Target, a DUF3168 domain-containing protein: MNLSDVSGIVYNRVLANLPVEITPDRFVIASGGLPDDTTEKPGLILTHNPGPWAITTLGGEGVCRRRLRTGNVFLQVRTPAQYGMDTLSIDIADRLARLFEGIWQDRPLIYTDVDVRYQGRDNSWFLTNTVITYEFEEIY

Starting nanobody (VHH): EVQLVESGGGLVQTGDSLRLSCAASGSGASVNQPAWFRQAPGKQRELVARVLSSGKLVYADFAKVRFTISRDTAKQTVYLQMSSLRPEDTAVYYCAVPVLALPYWGQGTQVTVSS

Predicted starting complex, target first:
């Protein structure tokens, strides 16, 4: 539909299948959204990074301009680092990736790739991203 | 105008191997990100295997050891090699590919595994 709808579509799928370690109040859209960033509770941040697009022009009946929109949605898992274990953030991110590996699409999005990227330690947090690559056709 | 045609299904015995093929044709056809799904009677369609845009292979848990997805881009063909078949693998198998963000499905091929 619109590029601005991408975050909501992905958010709703994750919310319906939220990992047990992440309470709903700890799952937010955008980088600044977690309340009181305590080191005792995991968090999940959804960030949308739109990618490049290519114009596709259809010949034939009912001609409209079309383009292929692509991009990434990042699900950043944050787990407390105070206990010296980074495996929880990786495990949560891997479980999130499985939600999108088996699902080909959430209309109109097609999920073309999913990856898990360990980012290391950032102050009090271990960080691991689930990176979801999508595409959809935009009619304009 | 993309068409997908599956073949290679049939009746086999427990423990047999079987190779499914899916030929893609038509304007804009490609097999870059193919998937195989299956649907048993009375059950929901489920993923068997897919190829992600990075080339990464994803398999359902039941398929990880016994099944292999592959493709021949020169022939525009996707394959599913199935080994050690079991009665619970009995289903209609469908191939699917996206073309310009639109999903295309084959008609399906029946696989029946007898005891």
């Amino acid at each position: 539909m619109n590029l601005s709808d991408v975050s909501g579509i992905v958010y709703n799928r994750v919310l319906a299948n939220l990992p047990v370690e992440i309470t709903p109040d700890r799952f937010v859209i955008a980088s600044g959204g977690l309340p009181d960033d305590t080191t005792e509770k995991p968090g999940l941040i959804l960030t949308h990074n739109p990618g490049p697009w290519a114009i596709t022009t259809l010949g034939g009946e009912g001609v409209c301009r079309r383009r292929l929109r692509t991009g990434n949605v990042f699900l950043q898992v944050r787990t407390p680092a105070q206990y010296g274990m980074d495996t929880l953030s990786i495990d949560i991110a891997d479980r999130l990736a499985r939600l999108f590996e088996g699902i080909w699409q959430d209309r109109p999005l097609i999920y073309t790739d999913v990856d898990v990227r360990y980012q290391g330690r950032d102050n009090s947090w271990f960080l691991t991203n689930t990176v979801i690559t999508y595409e959809f056709e935009e009619i304009y | 105008e993309v068409q997908l045609v599956e073949s290679g299904g049939g009746l086999v015995q427990t423990g047999d191997s079987l190779r499914l093929s899916c030929a893609a044709s038509g304007s804009g056809a490609s097999v870059n990100q193919p998937a195989w799904f299956r649907q048993a009677p009375g059950k929901q369609r489920e993923l068997v295997a897919r190829v992600l845009s990075s080339g990464k292979l994803v398999y359902a848990d039941f398929a990880k050891v016994r099944f292999t997805i592959s493709r021949d881009t020169a022939k525009q063909t996707v394959y599913l090699q199935m080994s050690s078949l079991r009665p619970e693998d009995t289903a209609v198998y469908y191939c699917a590919v996206p073309v310009l963000a639109l999903p295309y499905w084959g008609q399906g091929t029946q696989v029946t595994v007898s005891s």

The site spans the target's Ile110–Val114 and Glu135–Glu137 strands, a helical patch around Glu101, and the loop carrying Trp104. The binder's CDR2 meets target Glu101, Thr112 and Asp113, while CDR3 and the framework surround target Trp104. Numbering is sequential along each chain, without an antibody scheme. Every structure and binding outcome here is computed rather than measured.

The first mutant is R50L/L52Y, and predicted binding is far down. In the parent, the best design so far, binder Arg50 hydrogen-bonds to the backbone of target Glu101, Ile103 and Tyr111, and binder Leu52 rests against target Asp113. Leucine cannot replace the arginine's bonds, a plausible cost, though the mutant has no reliable pose to inspect.

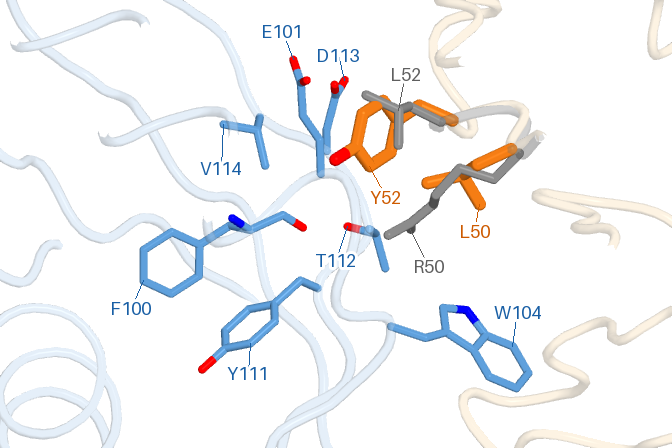
R50L/L52Y laid onto the parent's pose, with old side chains gray, new ones orange, and target residues including Glu101, Tyr111 and Asp113 blue. Dashes in these pictures mark polar contacts in a single prediction; the text goes by what most predictions agree on, which may be fewer bonds.

With Q33G/S53Y, modelled binding rises sharply. Binder Tyr53 keeps the backbone-to-backbone hydrogen bond and packing with target Thr112. It gives up serine's side-chain bonds to target Thr112 and Asp113, but reaches target Glu135 with packing and a hydrogen bond. Binder Gly33 loses glutamine's contact with target Thr112 and may make room for the ring. The swaps share the credit, and this mutant becomes the parent.

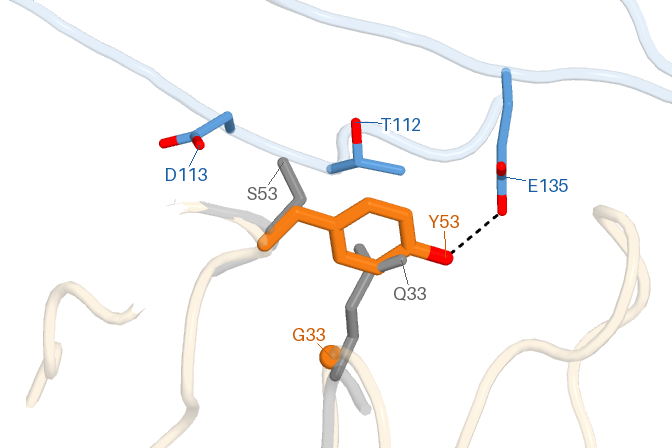
Q33G/S53Y beside target Thr112, Asp113 and Glu135.

One would expect V58L/P98D to bind far more weakly than this parent. Binder Val58 lies against target Glu101, and binder Pro98 against target Trp104 and Ile110. The mutant cannot be placed with confidence, but a carboxylate seems poorly suited to that hydrophobic pair.

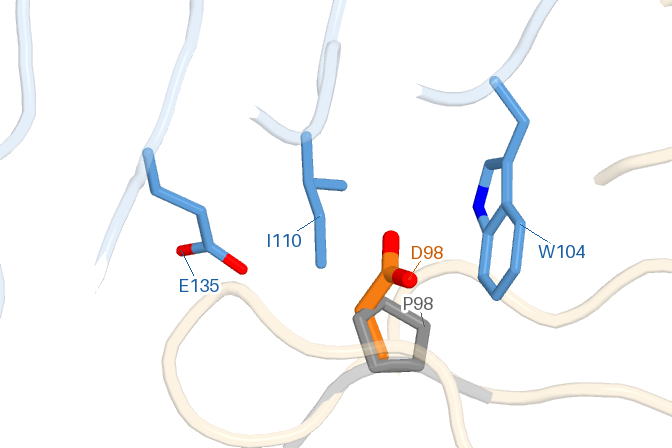
P98D on the parent's pose, with target Trp104, Ile110 and Glu135.

R50W/L52H renders the binder much less sticky in the prediction. The parent's Arg50 bonds to the backbone of target Glu101 and Tyr111 and leans on target Trp104, while its Leu52 touches target Asp113. No dependable pose emerges, and rigid tryptophan probably cannot reproduce arginine's spread of hydrogen-bond donors.

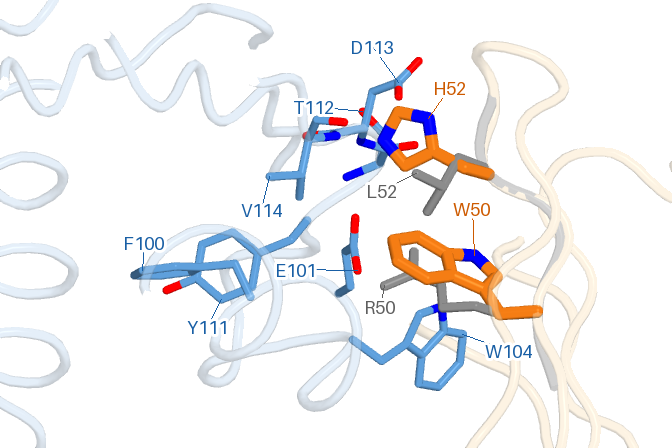
R50W/L52H on the parent's pose, near target Glu101, Trp104, Tyr111 and Asp113.

For Y53R/A101L, the computed call is that binding is far down. Binder Tyr53 loses the ring that meets target Thr112 and Glu135, and binder Ala101, lying along target Glu135–Glu137, grows bulkier. Either swap could hurt, and the mutant's placement is too uncertain to tell.

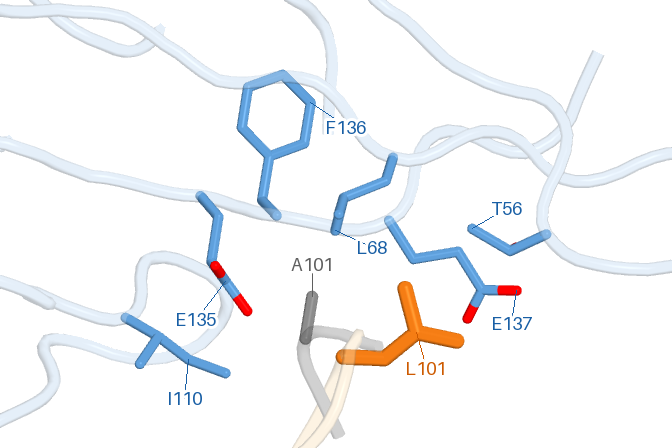
A101L with target Leu68, Ile110 and Glu135–Glu137.

Given Y53V/P103F, predicted binding drops steeply. Valine is probably too short to reach target Glu135 as binder Tyr53 does, and phenylalanine replaces the compact binder Pro103 against target Trp104. Without a trustworthy pose, the new contacts are unknown.

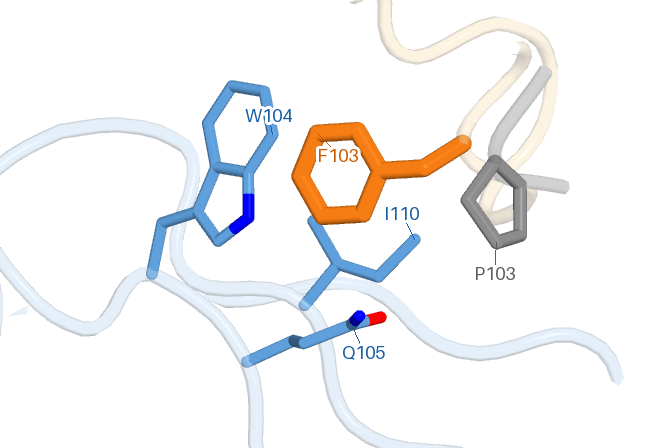
P103F with target Trp104, Gln105 and Ile110.

A96I/A101R is expected to bind much more weakly than the parent. Binder Ala96 sits against target Trp104, and binder Ala101 against target Glu135–Glu137. The mutant finds no convincing pose, perhaps because these spaces cannot take larger side chains.

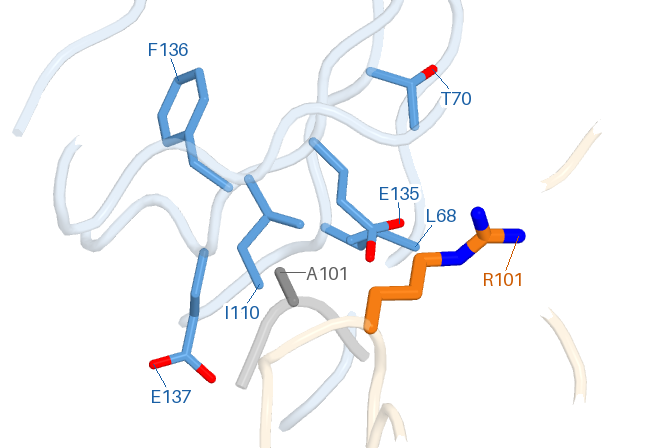
A101R on the parent's pose, near target Leu68, Ile110 and Glu135–Glu137.

R50V/A101L leaves the modelled binder far less sticky. It removes binder Arg50's bonds to the target backbone and again puts leucine beside target Glu135–Glu137. Both are plausible liabilities, but the complex is too uncertain to separate them.

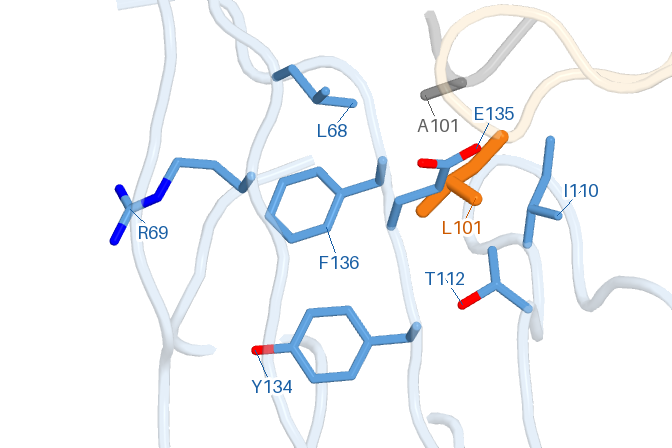
A101L on the parent's pose, near target Leu68, Ile110, Glu135 and Phe136.

The prediction for L52M/A101G is that binding is far up. Binder Met52 keeps leucine's contact with target Asp113 and extends to target Glu101 and Thr112, as a flexible, unbranched chain can. Binder Gly101 trades alanine's packing for a backbone-to-backbone hydrogen bond with target Glu137, suggesting that losing the methyl lets the main chains pair. Neither swap is tested alone, and both join Q33G/S53Y in the new parent.

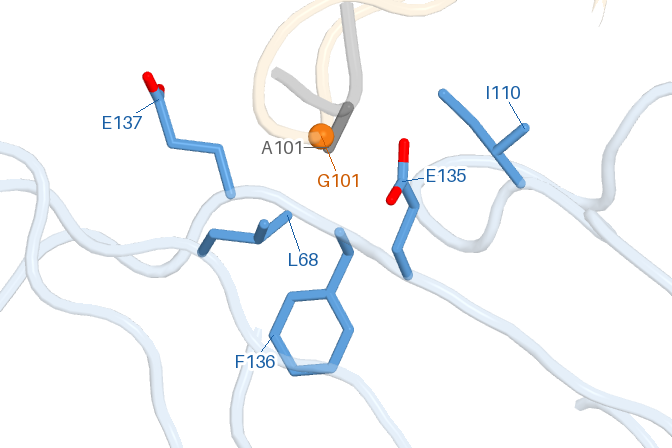
A101G with target Leu68, Ile110 and Glu135–Glu137.

With V58K/G101L, computed binding falls sharply. Lysine replaces binder Val58 beside target Glu101, a seemingly favorable charge match, yet no reliable pose results. Leucine may obstruct the backbone bond between binder Gly101 and target Glu137.

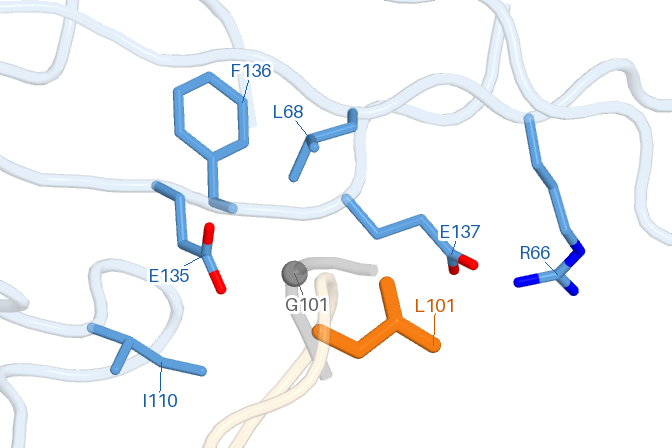
G101L on the parent's pose, near target Arg66, Leu68 and Glu135–Glu137.

One would expect Y53F/K56L to bind far more weakly. Binder Phe53 keeps its backbone bond and packing with target Thr112 but, lacking the hydroxyl, loses target Glu135. Binder Leu56 only grazes target Glu101, where lysine forms a salt bridge, and binder Met52 slips off target Thr112. The lost polar contacts likely matter, in unknown proportion.

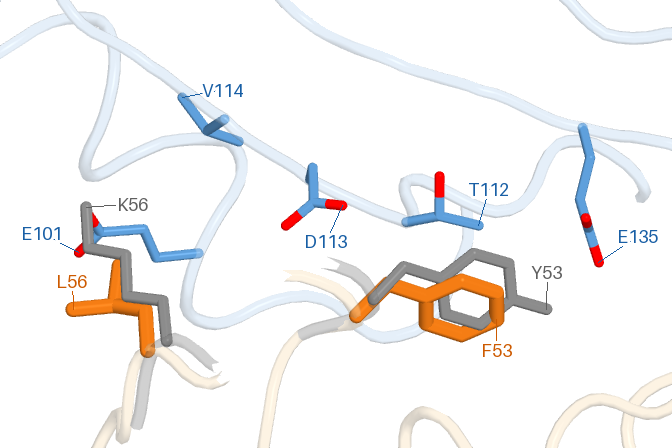
Y53F/K56L with target Glu101, Thr112 and Glu135.

Y53S/P98R makes the binder much less sticky in the model. Binder Ser53 recovers its original bonds to target Thr112 and Asp113 but leaves target Glu135, which now takes a salt bridge from binder Arg98 and a backbone bond from binder Gly101. The arginine touches target Ile110 and Thr112 but lacks proline's contact with target Trp104, and binder Met52 loses target Thr112. The new polar contacts apparently cannot repay these losses.

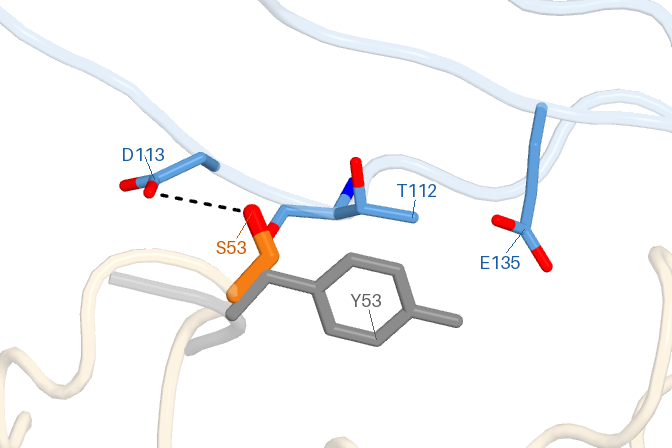
Y53S with target Thr112, Asp113 and Glu135.

For R50G/P98R, predicted binding is far down. The side chains of binder Arg50, bonded to the target backbone, and binder Pro98, against target Trp104 and Ile110, are both replaced. The previous mutant holds a pose with P98R and this one does not, which hints that Arg50 anchors the binder.

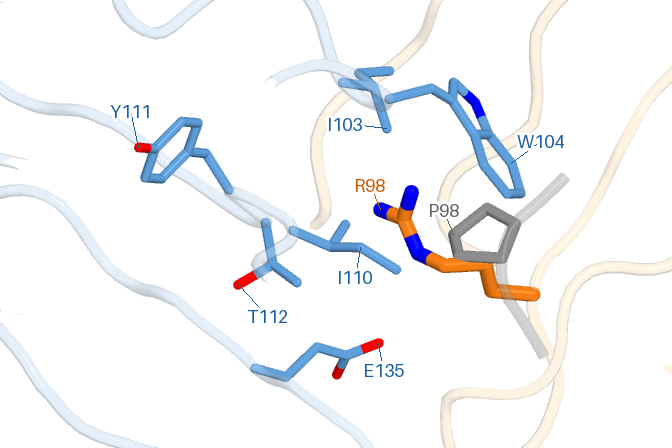
P98R with target Trp104, Ile110, Thr112 and Glu135.

Given S54H/P98F, modelled binding drops heavily. Binder Ser54 bonds to target Asp113 through both backbone and side chain, and binder Pro98 fits against target Trp104 and Ile110. Aromatic rings may crowd either spot, though there is no credible pose to confirm it.

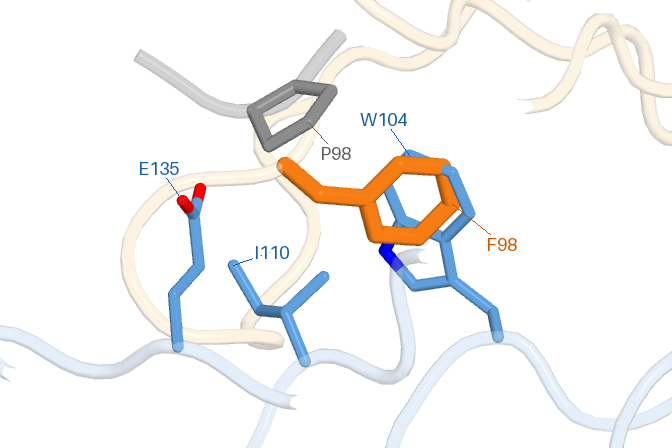
P98F on the parent's pose, with target Trp104, Ile110 and Glu135.

G101P/L102F is expected to bind far less tightly. Binder Pro101 has no amide hydrogen, and the backbone bond to target Glu137 disappears. Binder Phe102 meets target Arg107, whereas leucine touches target Glu137. The interface seems to shift: binder Leu100 gains target Ile110, Phe136 and Glu137, but binder Leu47 loses target Gly102, and binder Met52 loses target Glu101 and Thr112.

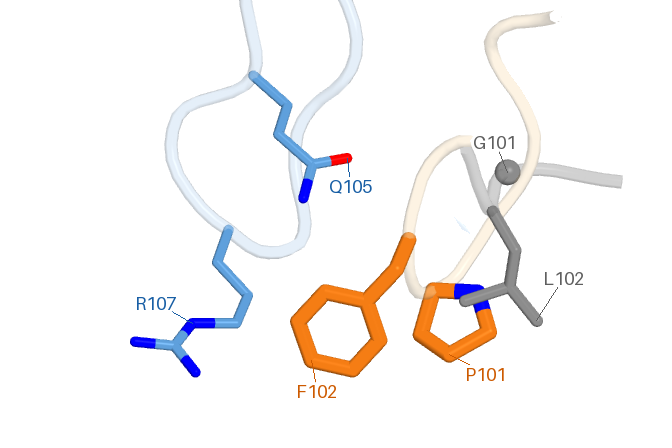
G101P/L102F with the parent laid onto the mutant's pose, near target Gln105 and Arg107.

A35M/G101Y gives a far less sticky binder by prediction. Binder Ala35 touches target Trp104, and binder Gly101 pairs with target Glu137. Both become much larger, so crowding is a reasonable guess, although the mutant's position is unresolved.

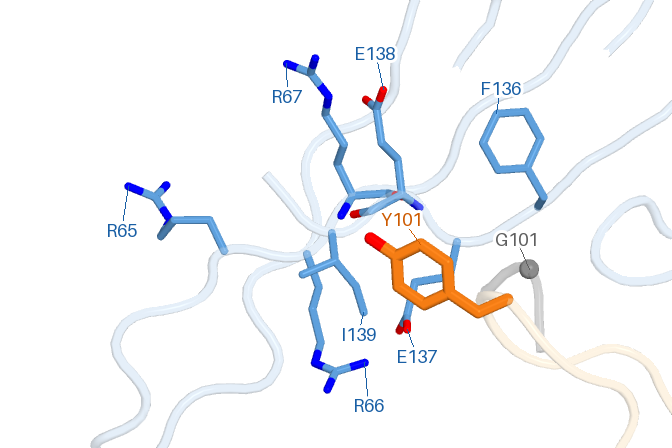
G101Y on the parent's pose, near target Arg65–Arg67 and Phe136–Ile139.

The computed call for S54V/L100F is that binding is down, plainly though less than in the other losses. Binder Val54 keeps the backbone bond to target Asp113 but replaces the hydroxyl's bond with packing. Binder Phe100 reaches target Thr56, whereas leucine only brushes target Leu68 and Glu137. New backbone bonds, from binder Tyr53 to target Asp113 and from binder Gly101 to target Glu135, seem not to offset losing the hydroxyl and binder Met52's contact with target Thr112.

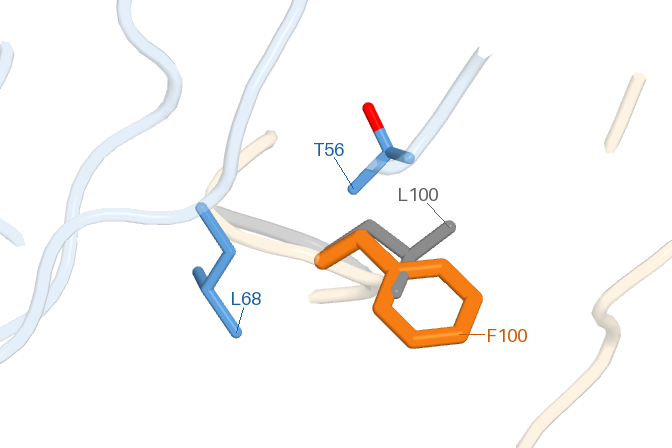
L100F with target Thr56 and Leu68.

The best design overall is Q33G/L52M/S53Y/A101G, confidently posed and predicted to bind far better than the start: EVQLVESGGGLVQTGDSLRLSCAASGSGASVNGPAWFRQAPGKQRELVARVMYSGKLVYADFAKVRFTISRDTAKQTVYLQMSSLRPEDTAVYYCAVPVLGLPYWGQGTQVTVSS

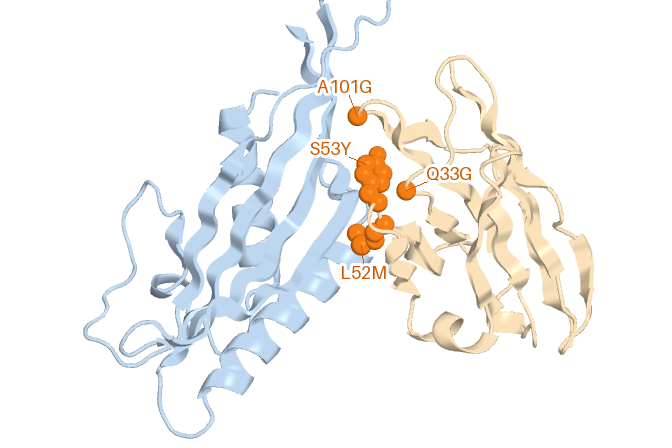
The whole final complex, with the target pale blue, the binder pale orange, and side chains that differ from the start as orange spheres.

The predictions favor a binder that pairs its backbone with the target's, through binder position 53 at target Thr112 and binder position 101 at target Glu137. Tyrosine suits the former, its hydroxyl reaching target Glu135, and glycine suits the latter. In CDR2 they also favor Arg50 for bonding to the target backbone, flexible Met52 for packing, Ser54 for target Asp113, and Lys56 for target Glu101. Around target Trp104 and Ile110, they favor the binder's compact Ala35, Ala96, Pro98 and Pro103, alongside its Phe37.

They disfavor replacing binder Arg50, putting charge or bulk at binder position 98, placing proline or a large side chain at binder position 101, and stripping polar groups from CDR2. Because every mutant pairs two swaps, each single-position preference remains an inference.